Student: How does a minibinder hold a site that mixes greasy side chains, charged groups and exposed backbone? The target is a DUF3846 domain-containing protein from the Bacillus cereus group.

Target sequence: MNLQGVMTMSNQIQVITVATGEMPVLRPNWEYSHENMNKAVGGWLEAVRVSETVVLWINEEGQINDLPVNFFLLDSSENPINRIHGNVIFTGLDEAGSTVGLKPEDIELIERRFVNRAGFVHYK

Starting binder: LAERYEVFTYDLGDGRSLTMNVPKAESSSPEEQREKLLGFRNILLSEGFSDEEVDAIMQPIYEHFGLPESAREEFRPRR

Folding the sequences together gives this model.
Amino acid sequence: MNLQGVMTMSNQIQVITVATGEMPVLRPNWEYSHENMNKAVGGWLEAVRVSETVVLWINEEGQINDLPVNFFLLDSSENPINRIHGNVIFTGLDEAGSTVGLKPEDIELIERRFVNRAGFVHYK
Amino acid sequence: LAERYEVFTYDLGDGRSLTMNVPKAESSSPEEQREKLLGFRNILLSEGFSDEEVDAIMQPIYEHFGLPESAREEFRPRR
């Protein structure tokens, strides 16, 4: 009997997940909770603000624990500025600083600036 | 998202490999292709690959975009 699951109102939001070695995946109905965020990155969360409305969540200890390299963030001159380790998730950010779903313009920004331009270089 | 990309895997020869997400040639502009090529080159250099390794890794991507040899020189490491 899943009574607690039925009585818990889920907060499903639109996100993009990027697992190491895989293409980004749009998830229109991802169940948002702190537990699911921690599971998605495999540990404690660190926020990287990539725009006024988009946050990239990464494992706080991913570099120290030598998690696999996932992708690189590039600057406007196509130089790497961040080396991203481990699984990550993109979420939206509202004016109050709360985590919300990605809007269409956020997805377009991620695809154009961080996924399409960043390139994925993975070590086996 | 994934339908606009192809995955290139380069075997480093020591049990490791590199995976690169490359835009499909038919759905990418020359400007996007140039930005992606420059980005890959810069990433590889920052990760410590030799000039020869960078050139070898980049060759299949040049062919994917159909770049003539004269156009490839821009992305080759300078010695």
């Amino acid at each position: 009997m899943n009574l607690q699951g039925v009585m818990t109102m889920s907060n499903q939001i639109q996100v993009i997940t990027v697992a190491t070695g895989e293409m980004p995946v749009l998830r229109p109905n991802w169940e948002y909770s702190h537990e699911n965020m921690n599971k998605a990155v495999g540990g404690w969360l660190e926020a990287v603000r990539v725009s006024e409305t988009v946050v990239l969540w990464i494992n706080e200890e991913g570099q120290i624990n030598d998690l696999p390299v996932n992708f690189f963030l590039l600057d406007s001159s196509e130089n790497p500025i961040n080396r991203i380790h481990g699984n990550v998730i993109f979420t939206g950010l509202d004016e109050a600083g709360s985590t919300v779903g990605l809007k269409p313009e956020d997805i377009e920004l991620i695809e154009r600036r961080f996924v399409n331009r960043a390139g994925f270089v993975h070590y086996k | 998202l994934a339908e606009r990309y192809e995955v290139f895997t380069y075997d480093l020869g020591d049990g490791r490999s590199l995976t690169m997400n490359v835009p499909k040639a038919e759905s990418s502009s020359p400007e996007e292709q140039r930005e992606k090529l420059l980005g890959f080159r810069n990433i590889l250099l920052s990760e410590g690959f030799s000039d020869e390794e960078v050139d070898a890794i980049m060759q299949p991507i040049y062919e994917h975009f159909g770049l003539p040899e004269s156009a490839r020189e821009e992305f080759r490491p300078r010695r």

Tutor: It has to cover the hydrophobic parts while finding partners for the polar groups it buries. All structures and binding effects here are inferred by computation, not observed.

Student: The first mutant changes the binder's glutamate 47 to glutamine and glutamine 59 to glutamate. Glu47, on the first helix, touches target Phe72, forms a salt bridge with Arg83 and hydrogen-bonds to Tyr123. Gln59 has no steady contact.

Tutor: Predicted binding is weaker, so the start remains the baseline. Gln47 keeps Phe72 and hydrogen-bonds to Arg83, but loses the charge pairing and the Tyr123 bond. That probably explains it, though the two changes are not separated.

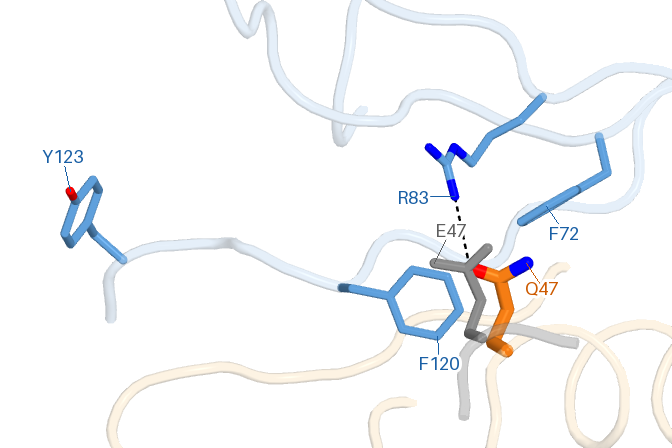
Glutamate 47 to glutamine near target Phe72, Arg83 and Tyr123, with the old side chain gray, the new one orange and target residues blue. In every panel, a dashed line is a polar contact in that particular model; the text follows the consensus of the predictions, so the two can differ.

Student: What about glutamate 35 to arginine? On the same helix, Glu35 pairs with target Arg117 but lies against the like-charged Glu78.

Tutor: A predicted gain, and this becomes the baseline. Arg35 still touches Glu78, now with opposite charge, and binder Tyr5 and Leu12 gain contacts with target Val115 and Tyr123. Relieving the acid pair seems to outweigh the new repulsion from Arg117.

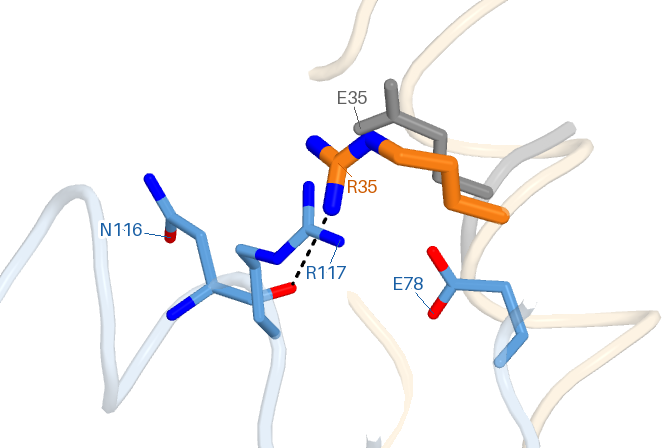
Glutamate 35 to arginine near target Glu78, Asn116 and Arg117.

Student: And isoleucine 43 to leucine? This helix residue nestles among target Phe72, Leu74, Pro80, Gly119 and Val121.

Tutor: The predicted loss is large, and no reliable binding arrangement emerges. Leucine is equally greasy but branches farther from the backbone, so this pocket likely selects for shape.

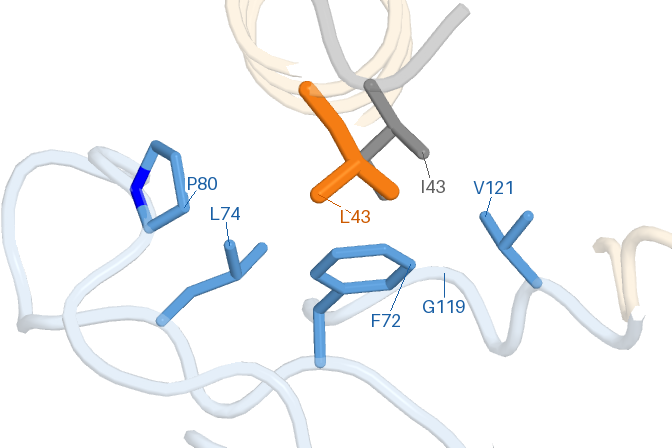
Isoleucine 43 to leucine among target Phe72, Leu74, Pro80, Gly119 and Val121.

Student: Suppose isoleucine 43 to leucine comes with serine 46 to alanine. Ser46 only grazes target Pro80.

Tutor: Again far inferior by the score, with no trustworthy placement. Leu43 alone is enough for that, so we learn only that Ala46 does not rescue it.

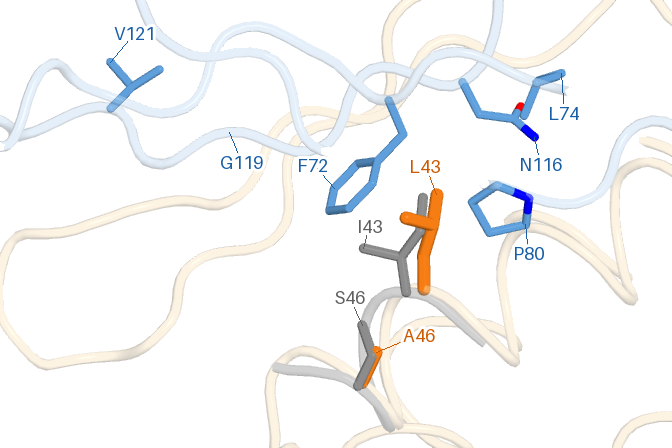
Isoleucine 43 to leucine and serine 46 to alanine, with target Phe72, Leu74 and Pro80.

Student: Next, lysine 36 to methionine with glutamate 47 to glutamine. Lys36 hydrogen-bonds to the target backbone at Val115, Asn116 and Ala118, while Glu47 pairs with Arg83.

Tutor: This is a poorer predicted binder. Met36 rests against Arg117 and Ala118 but has no amine to donate those hydrogen bonds, and Gln47 again gives up the salt bridge. Either could be responsible.

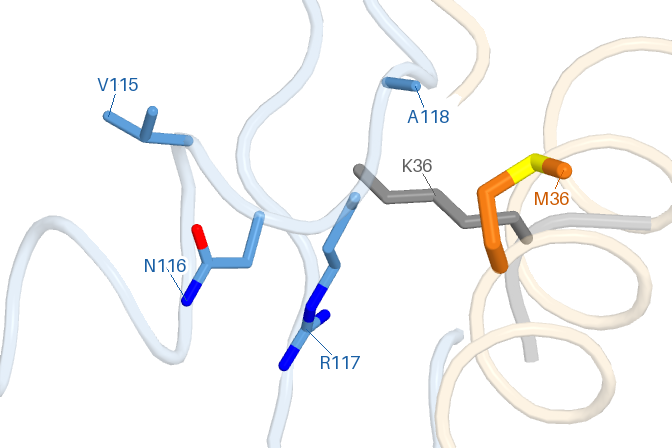
Lysine 36 to methionine beside target Val115, Asn116, Arg117 and Ala118.

Student: How about arginine 4 to tyrosine with glutamate 47 to leucine? Arg4, in the opening loop, brushes target Glu111, and Glu47 holds Phe72, Arg83 and Tyr123.

Tutor: Predicted binding is much weaker. Tyr4 finds no steady partner, Leu47 retains only Phe72, and the backbone bond from binder Ser17 to target Lys124 goes. Stranding Arg83 is a plausible cause, but Tyr4 may contribute.

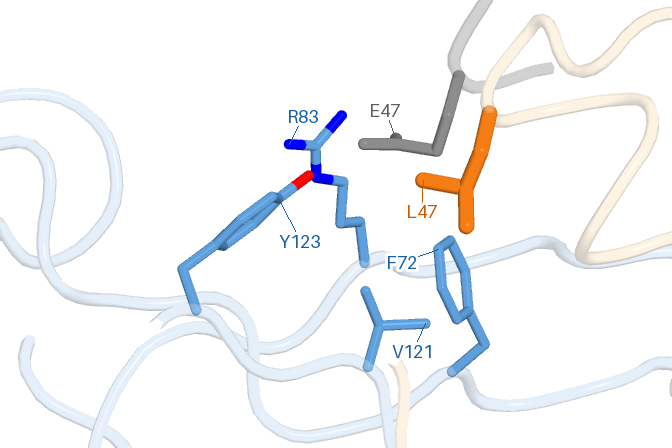
Glutamate 47 to leucine near target Phe72, Arg83 and Tyr123.

Student: On the binder's second strand, Leu18 lies against target Val121 and Tyr123. What does leucine 18 to glutamine do?

Tutor: It brings a predicted loss. Gln18 keeps Tyr123 but leaves Val121, as does binder Met20, and Ser17 loses its backbone bond. A polar amide probably suits this hydrophobic patch poorly.

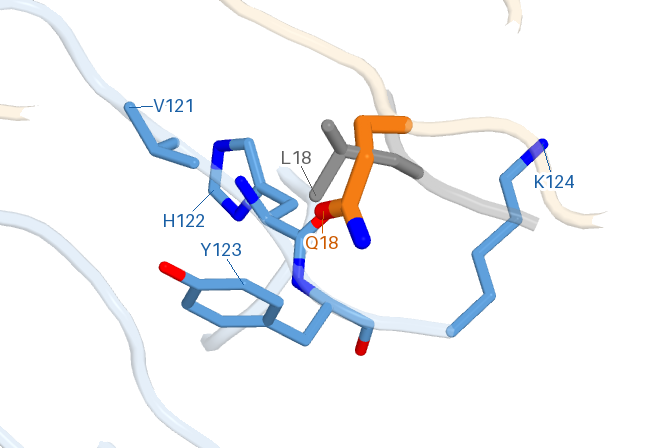
Leucine 18 to glutamine beside target Val121 and Tyr123.

Student: And asparagine 42 to aspartate? From the first helix, Asn42 hydrogen-bonds to target Asn79 and the backbone of Glu78.

Tutor: The mutant is a far poorer predicted binder and cannot be placed with confidence. Aspartate has nearly the same shape, but lacks the amide's hydrogen-bond donor and brings negative charge toward Glu78. Both likely hurt.

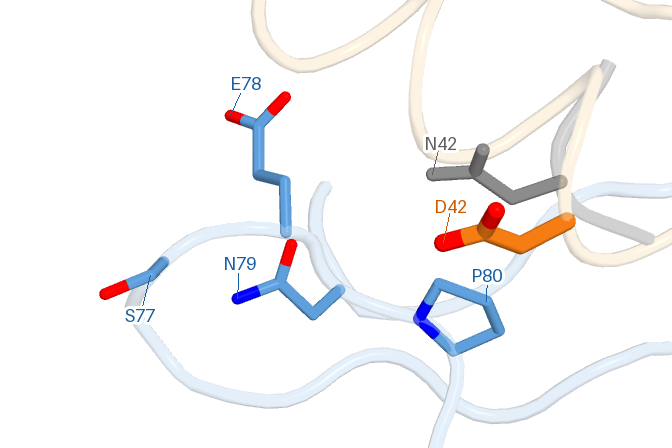
Asparagine 42 to aspartate beside target Glu78 and Asn79.

Student: What if the contact with target Val121 and Tyr123 is altered by leucine 18 to alanine?

Tutor: That is inferior by the score. Ala18 makes no steady contact, and binder Leu12, Ser17 and Met20 lose contacts too. Together with the glutamine result, this suggests the position needs both reach and hydrophobicity.

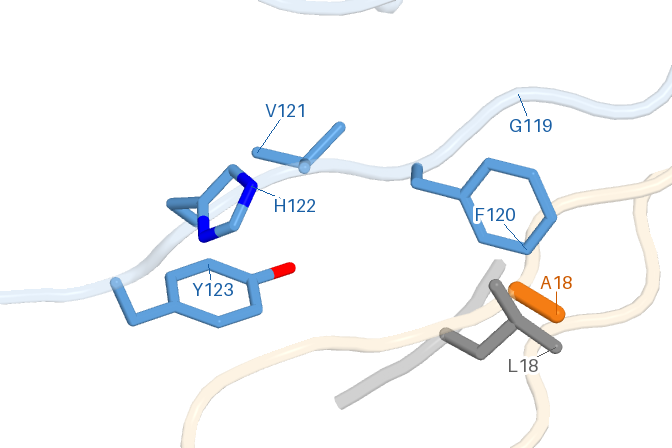
Leucine 18 to alanine near target Val121, His122 and Tyr123.

Student: Now glutamate 47 to lysine, alone, where the acid meets target Arg83, Tyr123 and Phe72?

Tutor: A large predicted loss, with no dependable model of the complex. Lysine would face Arg83 with like charge. Every mutant lacking Glu47 scores lower, consistent with a need for an acid here.

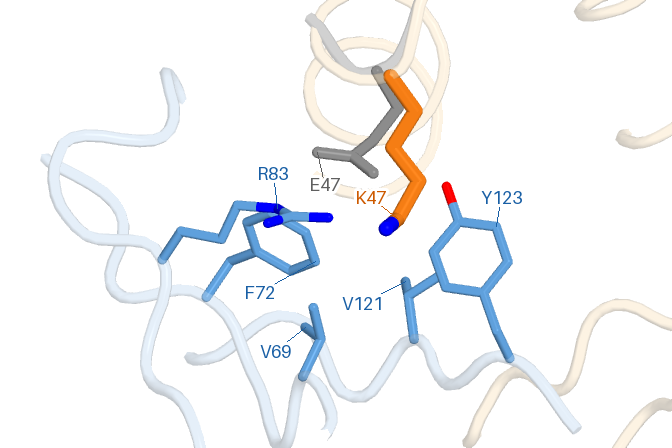
Glutamate 47 to lysine, laid onto the baseline's pose, near target Phe72, Arg83 and Tyr123.

Student: At the binder's tip, Leu1 touches target Pro24 and Glu111. How does leucine 1 to methionine fare?

Tutor: Predicted binding is stronger, and Met1 joins Arg35 in the baseline. It keeps Pro24 and reaches Val115 instead of Glu111. The flexible, unbranched chain may settle better on that nonpolar surface.

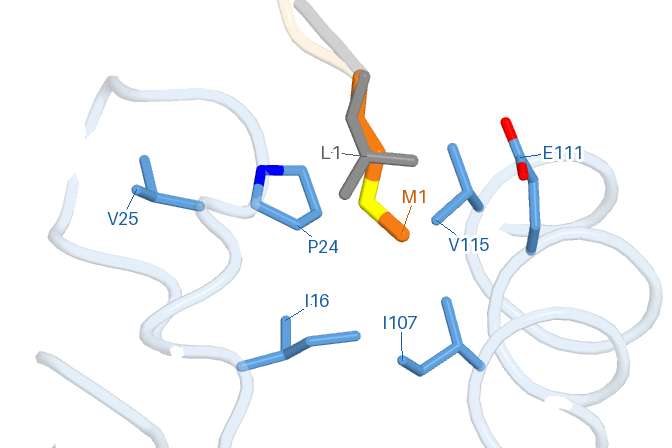
Leucine 1 to methionine near target Pro24, Glu111 and Val115.

Student: Then arginine 35 to phenylalanine? Arg35 now touches target Glu78 and hydrogen-bonds to the Asn116 backbone, close to Arg117.

Tutor: Predicted binding is far weaker, and the binder's position becomes uncertain. Glutamate and arginine each have an opposite charge nearby, whereas a rigid nonpolar ring presumably satisfies neither neighbor nor the backbone.

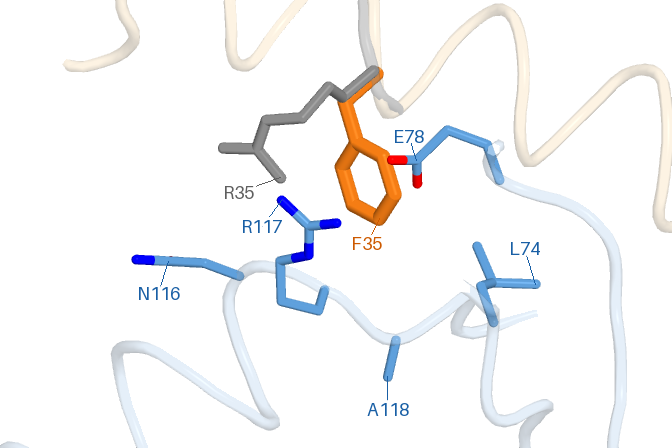
Arginine 35 to phenylalanine, laid onto the baseline's pose, near target Glu78, Asn116 and Arg117.

Student: What of threonine 9 to glutamate with leucine 38 to isoleucine? Thr9, on the first strand, has no steady target contact, and Leu38, on the first helix, leans on target Glu78.

Tutor: The pair is superior by the score, and both changes enter the baseline. Glu9 has no steady partner either, and Ile38 still leans on Glu78. The contacts do not explain the gain, and neither change can be credited alone.

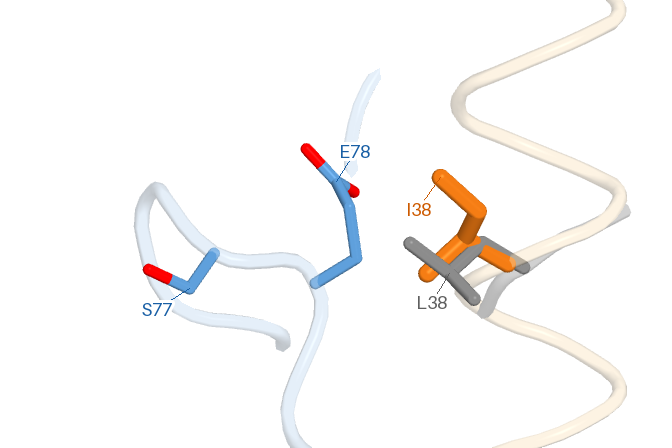
Leucine 38 to isoleucine beside target Ser77 and Glu78.

Student: And isoleucine 38 to tyrosine, at that same contact with target Glu78?

Tutor: The result is a large predicted loss. Tyr38 still touches Glu78, but binder Leu12, Ser17 and Leu18 lose contacts with the target's last strand and tail. Perhaps the ring nudges the binder aside where leucine and isoleucine fit.

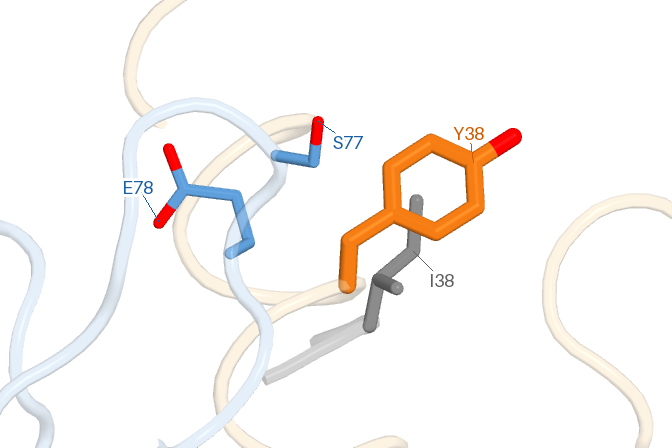
Isoleucine 38 to tyrosine beside target Ser77 and Glu78.

Student: Phe40, also on the first helix, covers target Val121. What follows from phenylalanine 40 to glutamate?

Tutor: A much poorer predicted binder. Glu40 merely skims Arg117 and Ala118, while binder Arg35 and Lys36 lose hydrogen bonds to the target backbone. The ring probably both shields Val121 and steadies the helix.

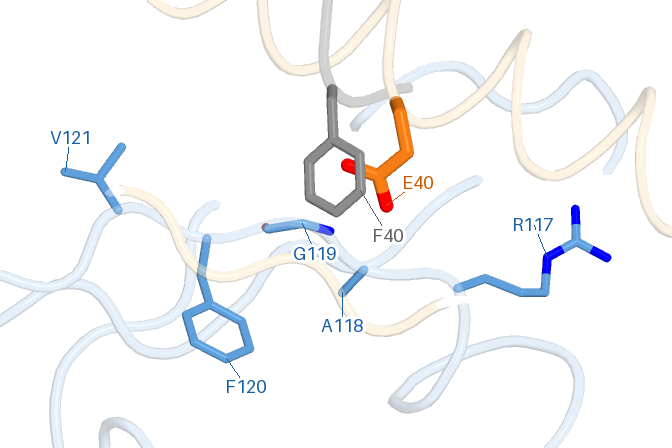
Phenylalanine 40 to glutamate near target Arg117, Ala118 and Val121.

Student: And leucine 18 to proline, in the strand that meets target Val121 and Tyr123?

Tutor: It is far inferior by the score. The binder shifts, Pro18 has no steady contact, and the backbone bonds from Ser17 to target Lys124 and Thr19 to His122 disappear. Proline likely distorts the strand as well as removing leucine's packing.

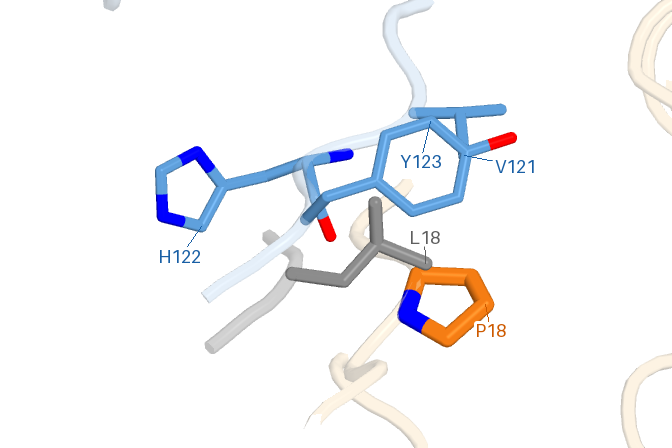
Leucine 18 to proline near target Val121, His122 and Tyr123.

Student: Which design comes out best?

Tutor: The one carrying Met1, Glu9, Arg35 and Ile38. Its predicted binding is much stronger than the start's, and its interface is modelled confidently.

Final binder: MAERYEVFEYDLGDGRSLTMNVPKAESSSPEEQRRKLIGFRNILLSEGFSDEEVDAIMQPIYEHFGLPESAREEFRPRR

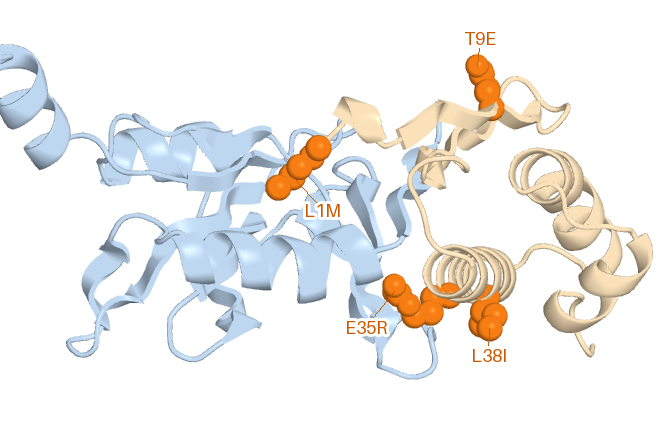
The whole final complex, with the target pale blue, the binder pale orange and the side chains that differ from the start as orange spheres.

Student: So what does this target want from a binder?

Tutor: The predictions favor a strand whose backbone at 17, 19 and 21 pairs with target Lys124, His122 and Phe120, with leucine at 18 covering Val121 and Tyr123. On the helix, they favor isoleucine at 43 in the hydrophobic pocket and phenylalanine at 40 over Val121. Around these go an acid at 47 for Arg83, an amide at 42 for Glu78 and Asn79, arginine at 35 beside Glu78, and probably lysine at 36 for the target backbone. Methionine suits position 1, and a compact aliphatic residue suits 38.

They disfavor acids at 40 and 42, a positive charge at 47, rings at 35 and 38, and small, polar or strand-breaking residues at 18. At 43, even swapping isoleucine for leucine is predicted to cost heavily.